Biochemist: The target is a DUF4031 domain-containing protein from Actinomycetes: MAVLIDPPSWPGPGGLLWSHLVSDGCYEELHEFARRLGVPERAFDRDHYDVPETVYGRAVLLGAEPVSSRELVRRLRAAGLRRPKFRSPAGQPPRFPAGRPPRSSGG

The starting nanobody, numbered sequentially along its chain, is: EVQLVESGGGLVQPGGSLRLSCAASGRTSSINLMGWFRQAPGQEREFVALIYLSNGITDYSDSAKGRFTISRDNAKNTVYLQMNSLKPEDTGVYFCAANRVAGGRKRYWGQGTQVTVSS

Folding the sequences together gives this model.
């Protein structure tokens, strides 16, 4: 079981680039890691947390394994933890969680 | 492999200062990031400070901002944590951590150094 993080590459709030934080073991592991990281549980979006580049280094040092976004999705699916936001009417699931980055108050 | 050795801990009075050192040895050329965590008895390790070794960018926990300064000496493969205005709540074991970007084991911890802030 591992907590995984991809490179900060998605533009989001604060003019920052953002990463996805997931577990390939269970959501409980992910929630516990996020708690230790100081990321509020409200930032959880179905199967991942969004974390900004300013938190990336802390996550890596705390124990998150850096992987590519492709590898992150592959391991999330292999663990049976992938929960896409919605299914297309054409029956094709989203390729990656499209979670919104957490919004800061007043931002 | 990488070994991390912390030093500089000790007993100080509130308001005092300590400088912690973390010396890295072994396969250090691909270490990109080093930092400090601390752990009080019965608590989990909490982030204190980090520094990116290539460009010197730093980050601090809210409790460390304004009181602690992380710095590096790349020639010695060493990072330092200057801790000023120490408070009893800073008491704990301070662990150095490092991340390597090359294959194999990527994350390393030192054994820790005790910091005790008490009158």

Structural biologist: All structures and binding outcomes here are predictions from modelled complexes, not measurements.

Biochemist: What do the nanobody mutations Leu50Ile and Ala98Val do?

Structural biologist: Computed binding goes down sharply. Leu50, in CDR2, lies against Gly57, Arg58 and Leu61 on a target helix, while Ala98, in CDR3, only grazes that leucine. Both replacements branch close to the backbone and may fit poorly, but the mutant has no reliable pose to inspect. The starting design remains the parent sequence.

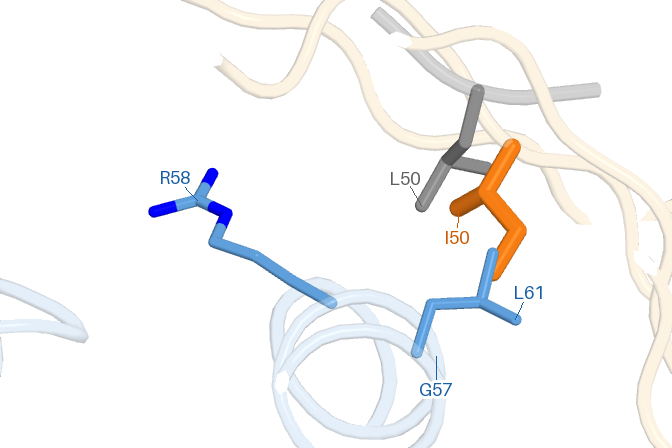
Leu50Ile, with the old side chain gray, the new one orange, and target Gly57, Arg58 and Leu61 blue. The close-ups each come from a single predicted structure, whose polar contacts are dashed; the description keeps to bonds found in a majority of the models.

Biochemist: How about Gly35Asn with Leu50Gln?

Structural biologist: That mutant ranks far worse. Gly35, in CDR1, just reaches target Leu61, and asparagine adds bulk there, while glutamine makes binder position 50 polar. Either could disturb the hydrophobic packing, though the new contacts are uncertain.

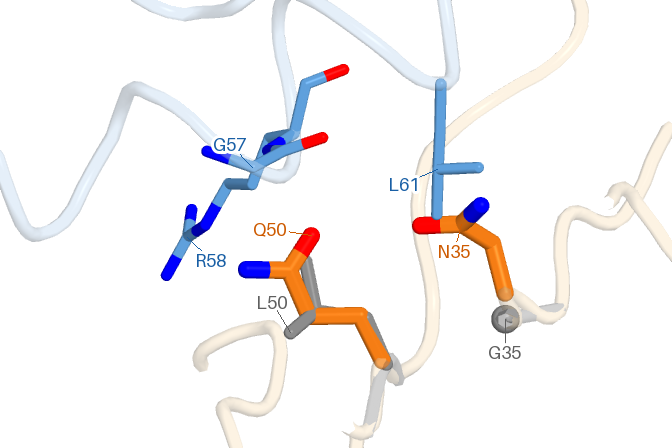
Leu50Gln and Gly35Asn overlaid on the parent pose, with target Gly57, Arg58 and Leu61.

Biochemist: And Leu33Tyr with Ala98Pro?

Structural biologist: The pair is predicted to be very damaging. Leu33, in CDR1, rests on target Gly57 and Leu61, and the mutant cannot be placed with confidence. Tyrosine may be too large, or proline may distort the base of CDR3.

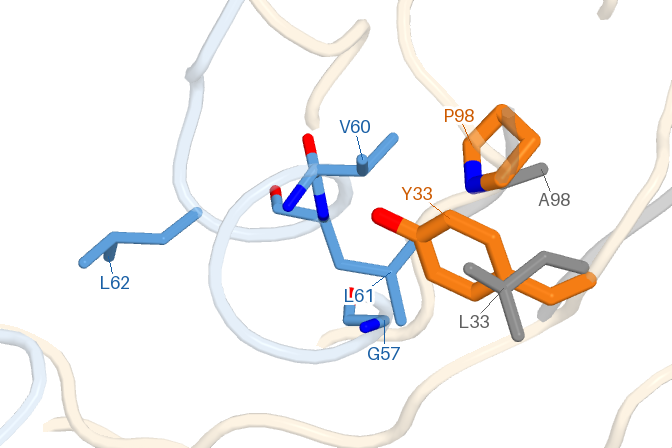
Leu33Tyr and Ala98Pro on the parent pose, with target Gly57, Val60, Leu61 and Leu62.

Biochemist: What happens with Tyr52Glu and Asn99Val?

Structural biologist: They are predicted to weaken binding greatly, leaving no dependable complex. In the parent sequence, Tyr52 of CDR2 brushes target Tyr56 and Gly57, and Asn99 of CDR3 meets target Val60. Valine looks a reasonable partner for another valine, so these contacts offer no clear explanation.

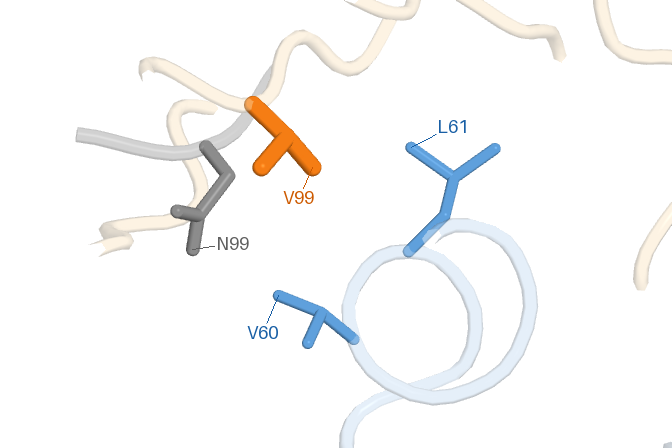
Asn99Val beside target Val60 and Leu61.

Biochemist: What about Asp59Gln with Arg107Tyr?

Structural biologist: This is predicted to be tolerated, ranking about the same. In CDR2, Asp59 forms a salt bridge with target Arg58, whereas glutamine touches target Thr54. In CDR3, Arg107 contacts target Leu61, Leu62 and Gly63, and tyrosine keeps only Gly63. The backbone hydrogen bond from binder Tyr60 to target Arg58 also goes. Those polar links seem dispensable here, but the parent sequence stays unchanged.

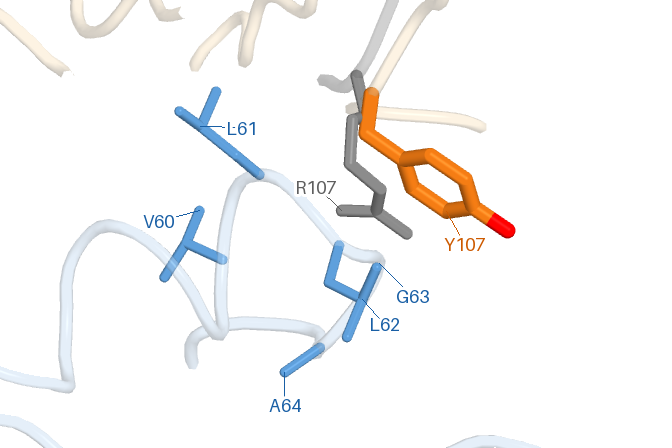
Arg107Tyr with the target stretch from Val60 to Ala64.

Biochemist: How does Leu50Val with Asp59Tyr fare?

Structural biologist: It is expected to be a much weaker binder, with no trustworthy pose. Valine has less reach toward the target helix, and tyrosine cannot form the salt bridge to target Arg58. Since the previous mutant tolerates losing that bridge, poorer packing or aromatic bulk seems the likelier cause.

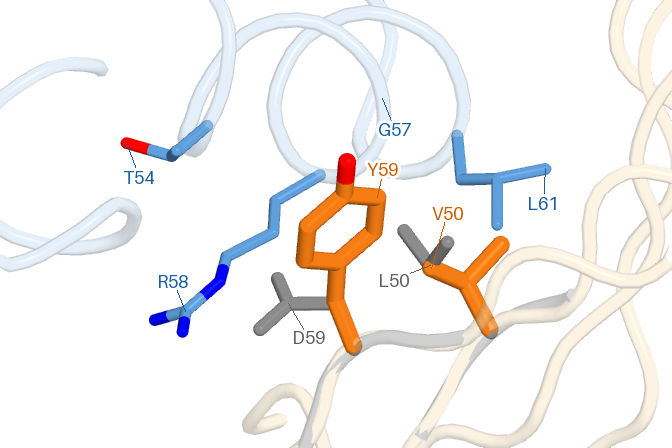
Asp59Tyr and Leu50Val on the parent pose, with target Thr54, Gly57, Arg58 and Leu61.

Biochemist: And Met34Gly with Asp59Phe?

Structural biologist: Computed binding drops steeply, and the placement becomes uncertain. Met34, in CDR1, hardly meets target Leu61, but this position usually supports a nanobody's core, so glycine may loosen the fold. Phenylalanine also replaces the charged partner of target Arg58 with a bulky ring. Their effects cannot be separated.

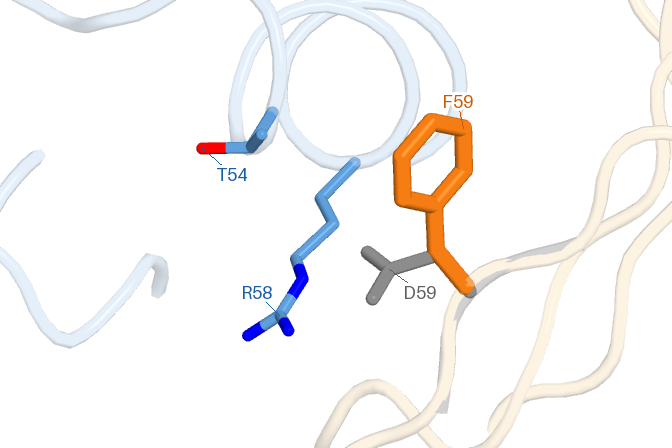
Asp59Phe on the parent pose, with target Thr54 and Arg58.

Biochemist: What if Gly35Asn is paired with Leu50Ala?

Structural biologist: It ranks far worse and yields no convincing complex. Alanine removes most of the side chain covering target Gly57, Arg58 and Leu61. Asparagine, added near that same leucine, is probably a poor substitute for the missing nonpolar surface.

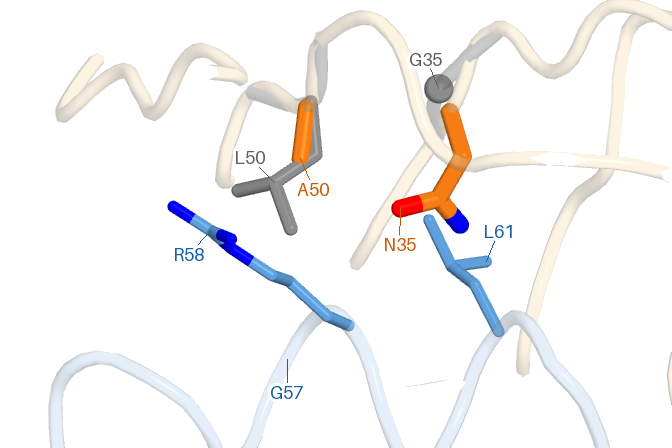
Leu50Ala and Gly35Asn on the parent pose, with target Gly57, Arg58 and Leu61.

Biochemist: What do Val101Ile and Arg105Tyr do?

Structural biologist: Computed binding goes up. Neither original CDR3 residue has a steady target contact. Now Ile101 rests on target Pro66, while Tyr105 lies along target Gly63, Glu65 and Pro66 and hydrogen-bonds to the backbone of target Val60. A flat ring tipped with a hydroxyl plausibly suits this spot, where the helix gives way to a loop.

Elsewhere, binder Asn99 gains a hydrogen bond to the target's Val60 backbone and contact with its Leu61, and framework Glu44 gains a salt bridge to target Arg36. Both mutations enter the parent sequence.

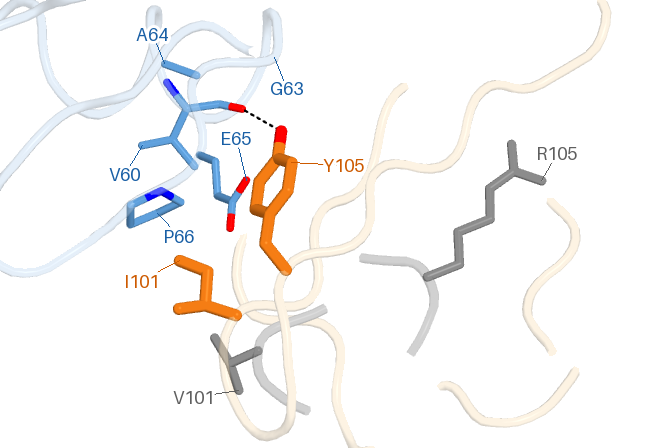
Arg105Tyr and Val101Ile, with the old binder overlaid on the new pose, near target Val60 and Gly63 to Pro66.

Biochemist: On that background, what about Tyr52Asp and Ala98Pro?

Structural biologist: They are predicted to be severely damaging, and no reliable pose emerges. Binder Tyr52 only skims target Tyr56 and Gly57, as Ala98 does target Leu61. Such light contacts explain little, so the cause may lie in the shape of the binder's own loops.

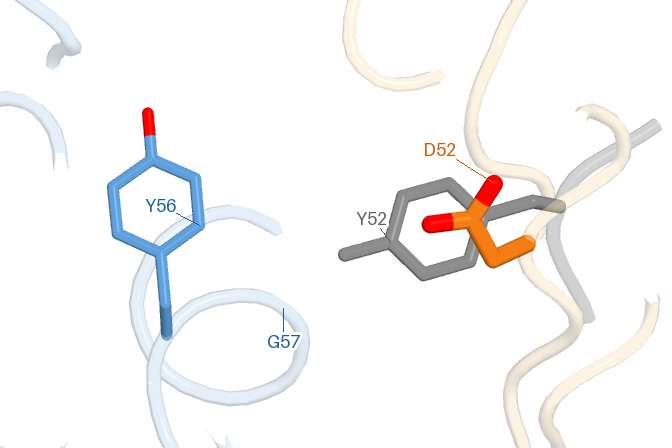
Tyr52Asp beside target Tyr56 and Gly57.

Biochemist: And Gly35Ile with Asp59Tyr?

Structural biologist: This mutant ranks far worse and sits differently on the target. Binder residue 59 leaves target Arg58 for Pro7, and Ile35 has no steady contact, where glycine lightly touches target Leu61. Added bulk may crowd out the original arrangement.

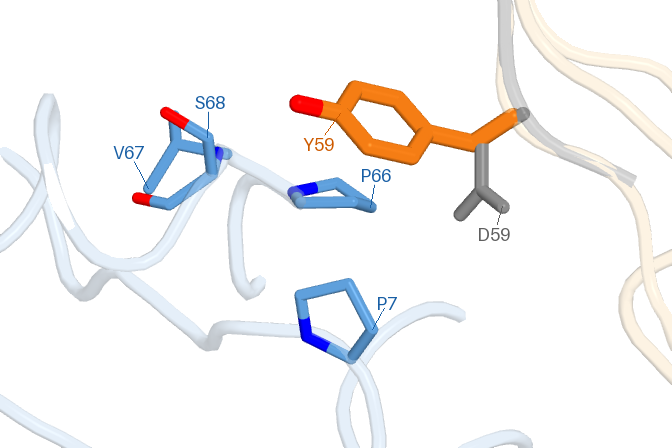
Asp59Tyr, with the old binder overlaid on the new pose, near target Pro7, Pro66, Val67 and Ser68.

Biochemist: What does Asp59Tyr do alongside Asn99Leu?

Structural biologist: Together they are predicted to weaken binding greatly. The mutant's contacts are unresolved, but leucine lacks the amide with which Asn99 can hydrogen-bond to the target's Val60 backbone. Tyrosine again puts a ring in place of the acid facing target Arg58. Either could contribute.

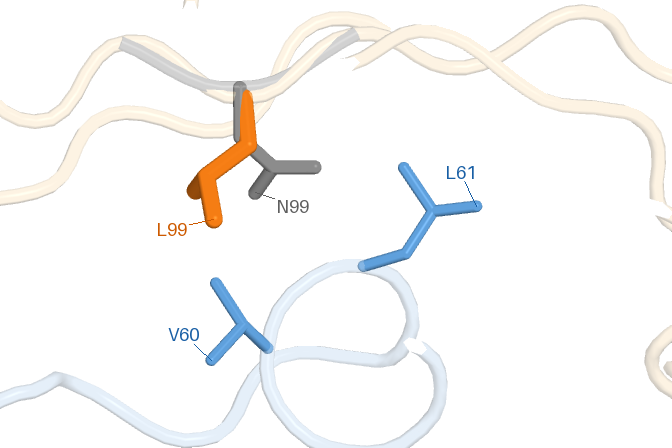
Asn99Leu on the parent pose, with target Val60 and Leu61.

Biochemist: How about Leu33Ile with Ile57Thr?

Structural biologist: This is expected to be a stronger binder. In the parent sequence, Leu33 contacts target Gly57, Val60 and Leu61, and isoleucine keeps Val60 and Leu61. Binder position 57, in CDR2, has no steady contact before or after, and binder Glu44 loses its bridge to target Arg36. Isoleucine may fit the hydrophobic patch more neatly, but the contacts do not explain the gain or show which mutation supplies it. Both are carried forward.

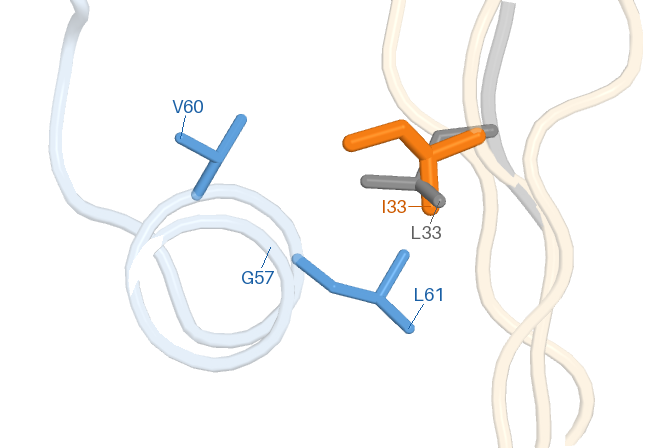
Leu33Ile with target Gly57, Val60 and Leu61.

Biochemist: What follows from Ile33Arg and Gly35Phe?

Structural biologist: Computed binding goes down a long way, with no credible placement. Arginine brings a charge to where Ile33 meets the target's nonpolar Val60 and Leu61. Phenylalanine probably needs more room than glycine leaves beside that leucine.

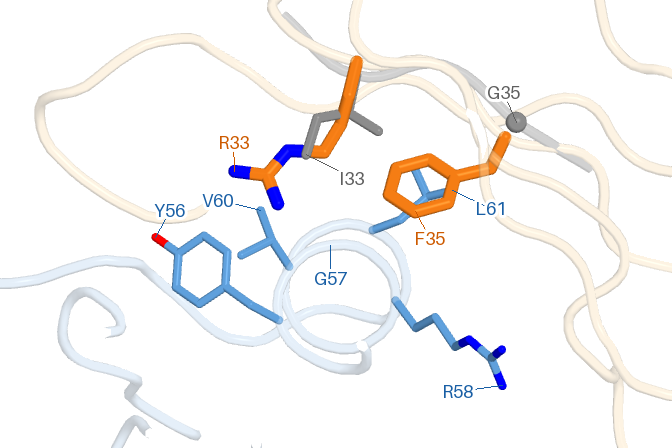
Ile33Arg and Gly35Phe on the parent pose, with target Tyr56, Gly57, Arg58, Val60 and Leu61.

Biochemist: And Ala97Val with Tyr105Arg?

Structural biologist: It ranks worse. Position 97, in CDR3, touches target Leu61 as either alanine or valine. Restoring Arg105, however, removes the tyrosine's hydrogen bond to target Val60 and its packing along target Gly63 to Pro66, and binder Ile101 loses that proline too. Binder Arg107 shifts its hydrogen bonding from the target backbone at Leu62 to Val60, Gly63 and Ala64, apparently without making up the loss. This suggests the loop packing matters, although Val97 may share the blame.

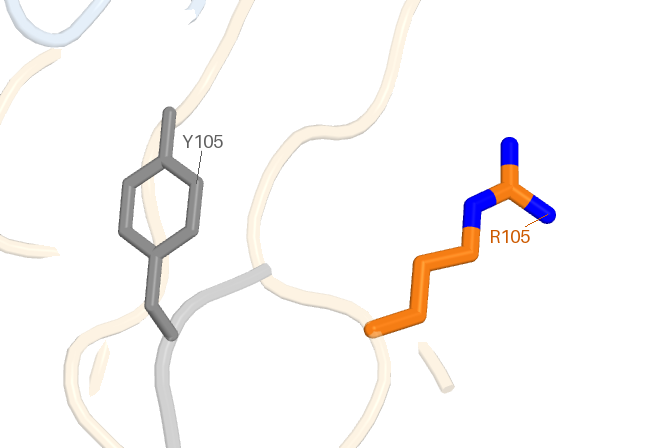
Tyr105Arg, with the old binder overlaid on the new pose and no target residue close enough to draw.

Biochemist: What about Asn99Trp with Arg107Leu?

Structural biologist: The mutant is expected to bind far more weakly, and its pose is uncertain. In the parent sequence, Asn99 and Arg107 hydrogen-bond to the target backbone at Val60 and Leu62, respectively. Tryptophan may be too large for the first site, and leucine's side chain cannot hydrogen-bond at the second.

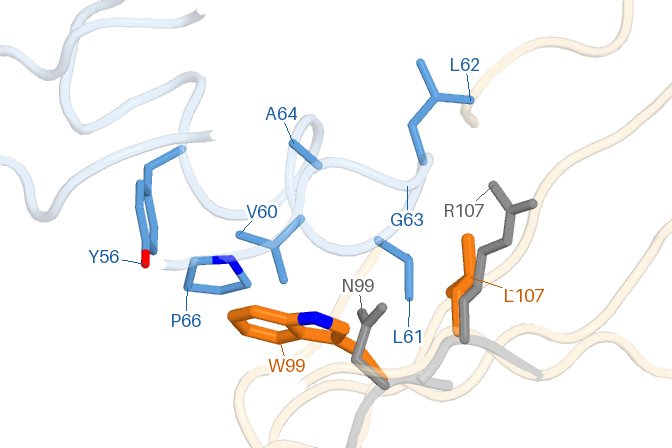
Asn99Trp and Arg107Leu on the parent pose, with target Tyr56, Val60 to Ala64, and Pro66.

Biochemist: How do Ile33Trp and Ala97Pro fare?

Structural biologist: They are predicted to be highly damaging, with no well-defined complex. Both original residues press against target Leu61, and Ile33 also meets target Val60. Tryptophan could overfill that space, while proline could disrupt the strand leading into CDR3.

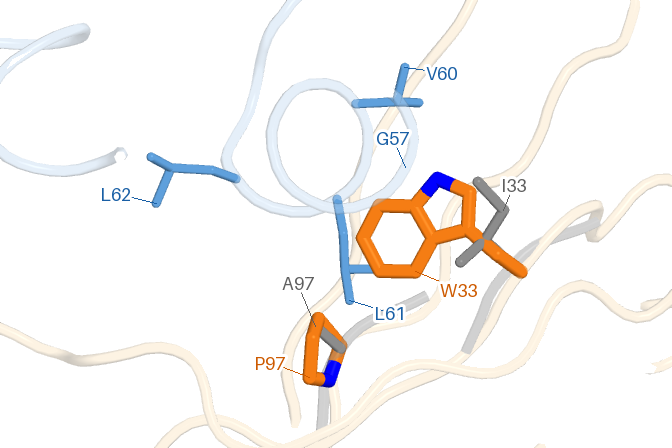
Ile33Trp and Ala97Pro on the parent pose, with target Gly57, Val60, Leu61 and Leu62.

Biochemist: And Gly35Arg with Asn99Ile?

Structural biologist: That pair ranks far worse. There is no dependable pose, but arginine would put a long, charged side chain near target Leu61, and isoleucine would presumably forfeit Asn99's hydrogen bond to target Val60.

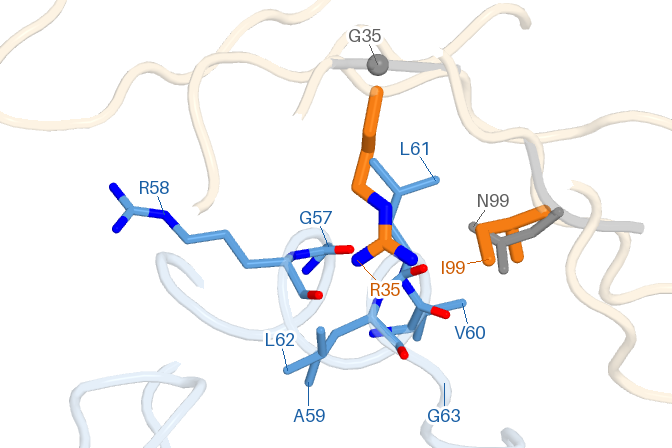
Asn99Ile and Gly35Arg on the parent pose, with target Gly57 through Gly63.

Biochemist: Which design comes out best overall?

Structural biologist: The one carrying Leu33Ile, Ile57Thr, Val101Ile and Arg105Tyr. It ranks far better than the start, with moderate confidence in its predicted interface. Its sequence is: EVQLVESGGGLVQPGGSLRLSCAASGRTSSINIMGWFRQAPGQEREFVALIYLSNGTTDYSDSAKGRFTISRDNAKNTVYLQMNSLKPEDTGVYFCAANRIAGGYKRYWGQGTQVTVSS

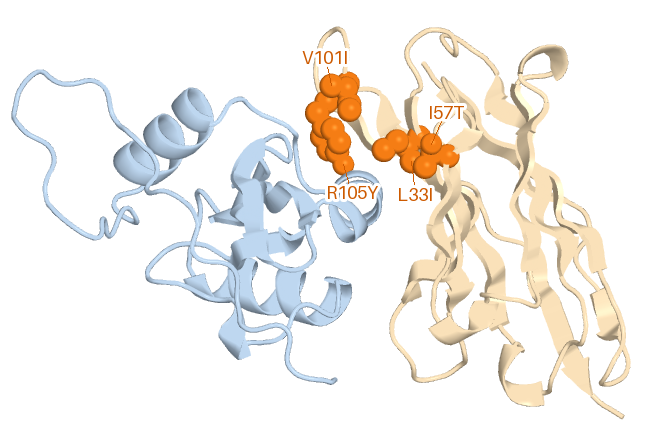
The final complex, with the target pale blue, the binder pale orange, and side chains that differ from the start as orange spheres.

Biochemist: So what does this target want from a binder?

Structural biologist: The predictions favor a close hydrophobic fit around target Leu61, supplied by binder Ile33, Phe37, Leu50 and a small Ala97, with Gly35 apparently leaving room. They also favor extending onto the adjoining target loop, with nonpolar Ile101 and aromatic Tyr105 against its Pro66. Binder Asn99, Tyr105 and Arg107 provide hydrogen bonds to the target backbone at the helix end. Target Arg58 is met by binder Phe47, Asp59 and the Tyr60 backbone, and target Arg35 by the acidic Glu44, although Asp59 and Arg107 appear replaceable by glutamine and tyrosine in the starting design.

Because the mutations come in pairs, advice on any single position is an inference. In the binder, the predictions disfavor aromatic or charged residues at 33, added bulk at 35, replacing Leu50, acids at 52, aromatic rings at 59 and hydrophobic replacements for Asn99. They also argue against changes that may unsettle the fold, such as glycine at 34 or proline at 97 or 98.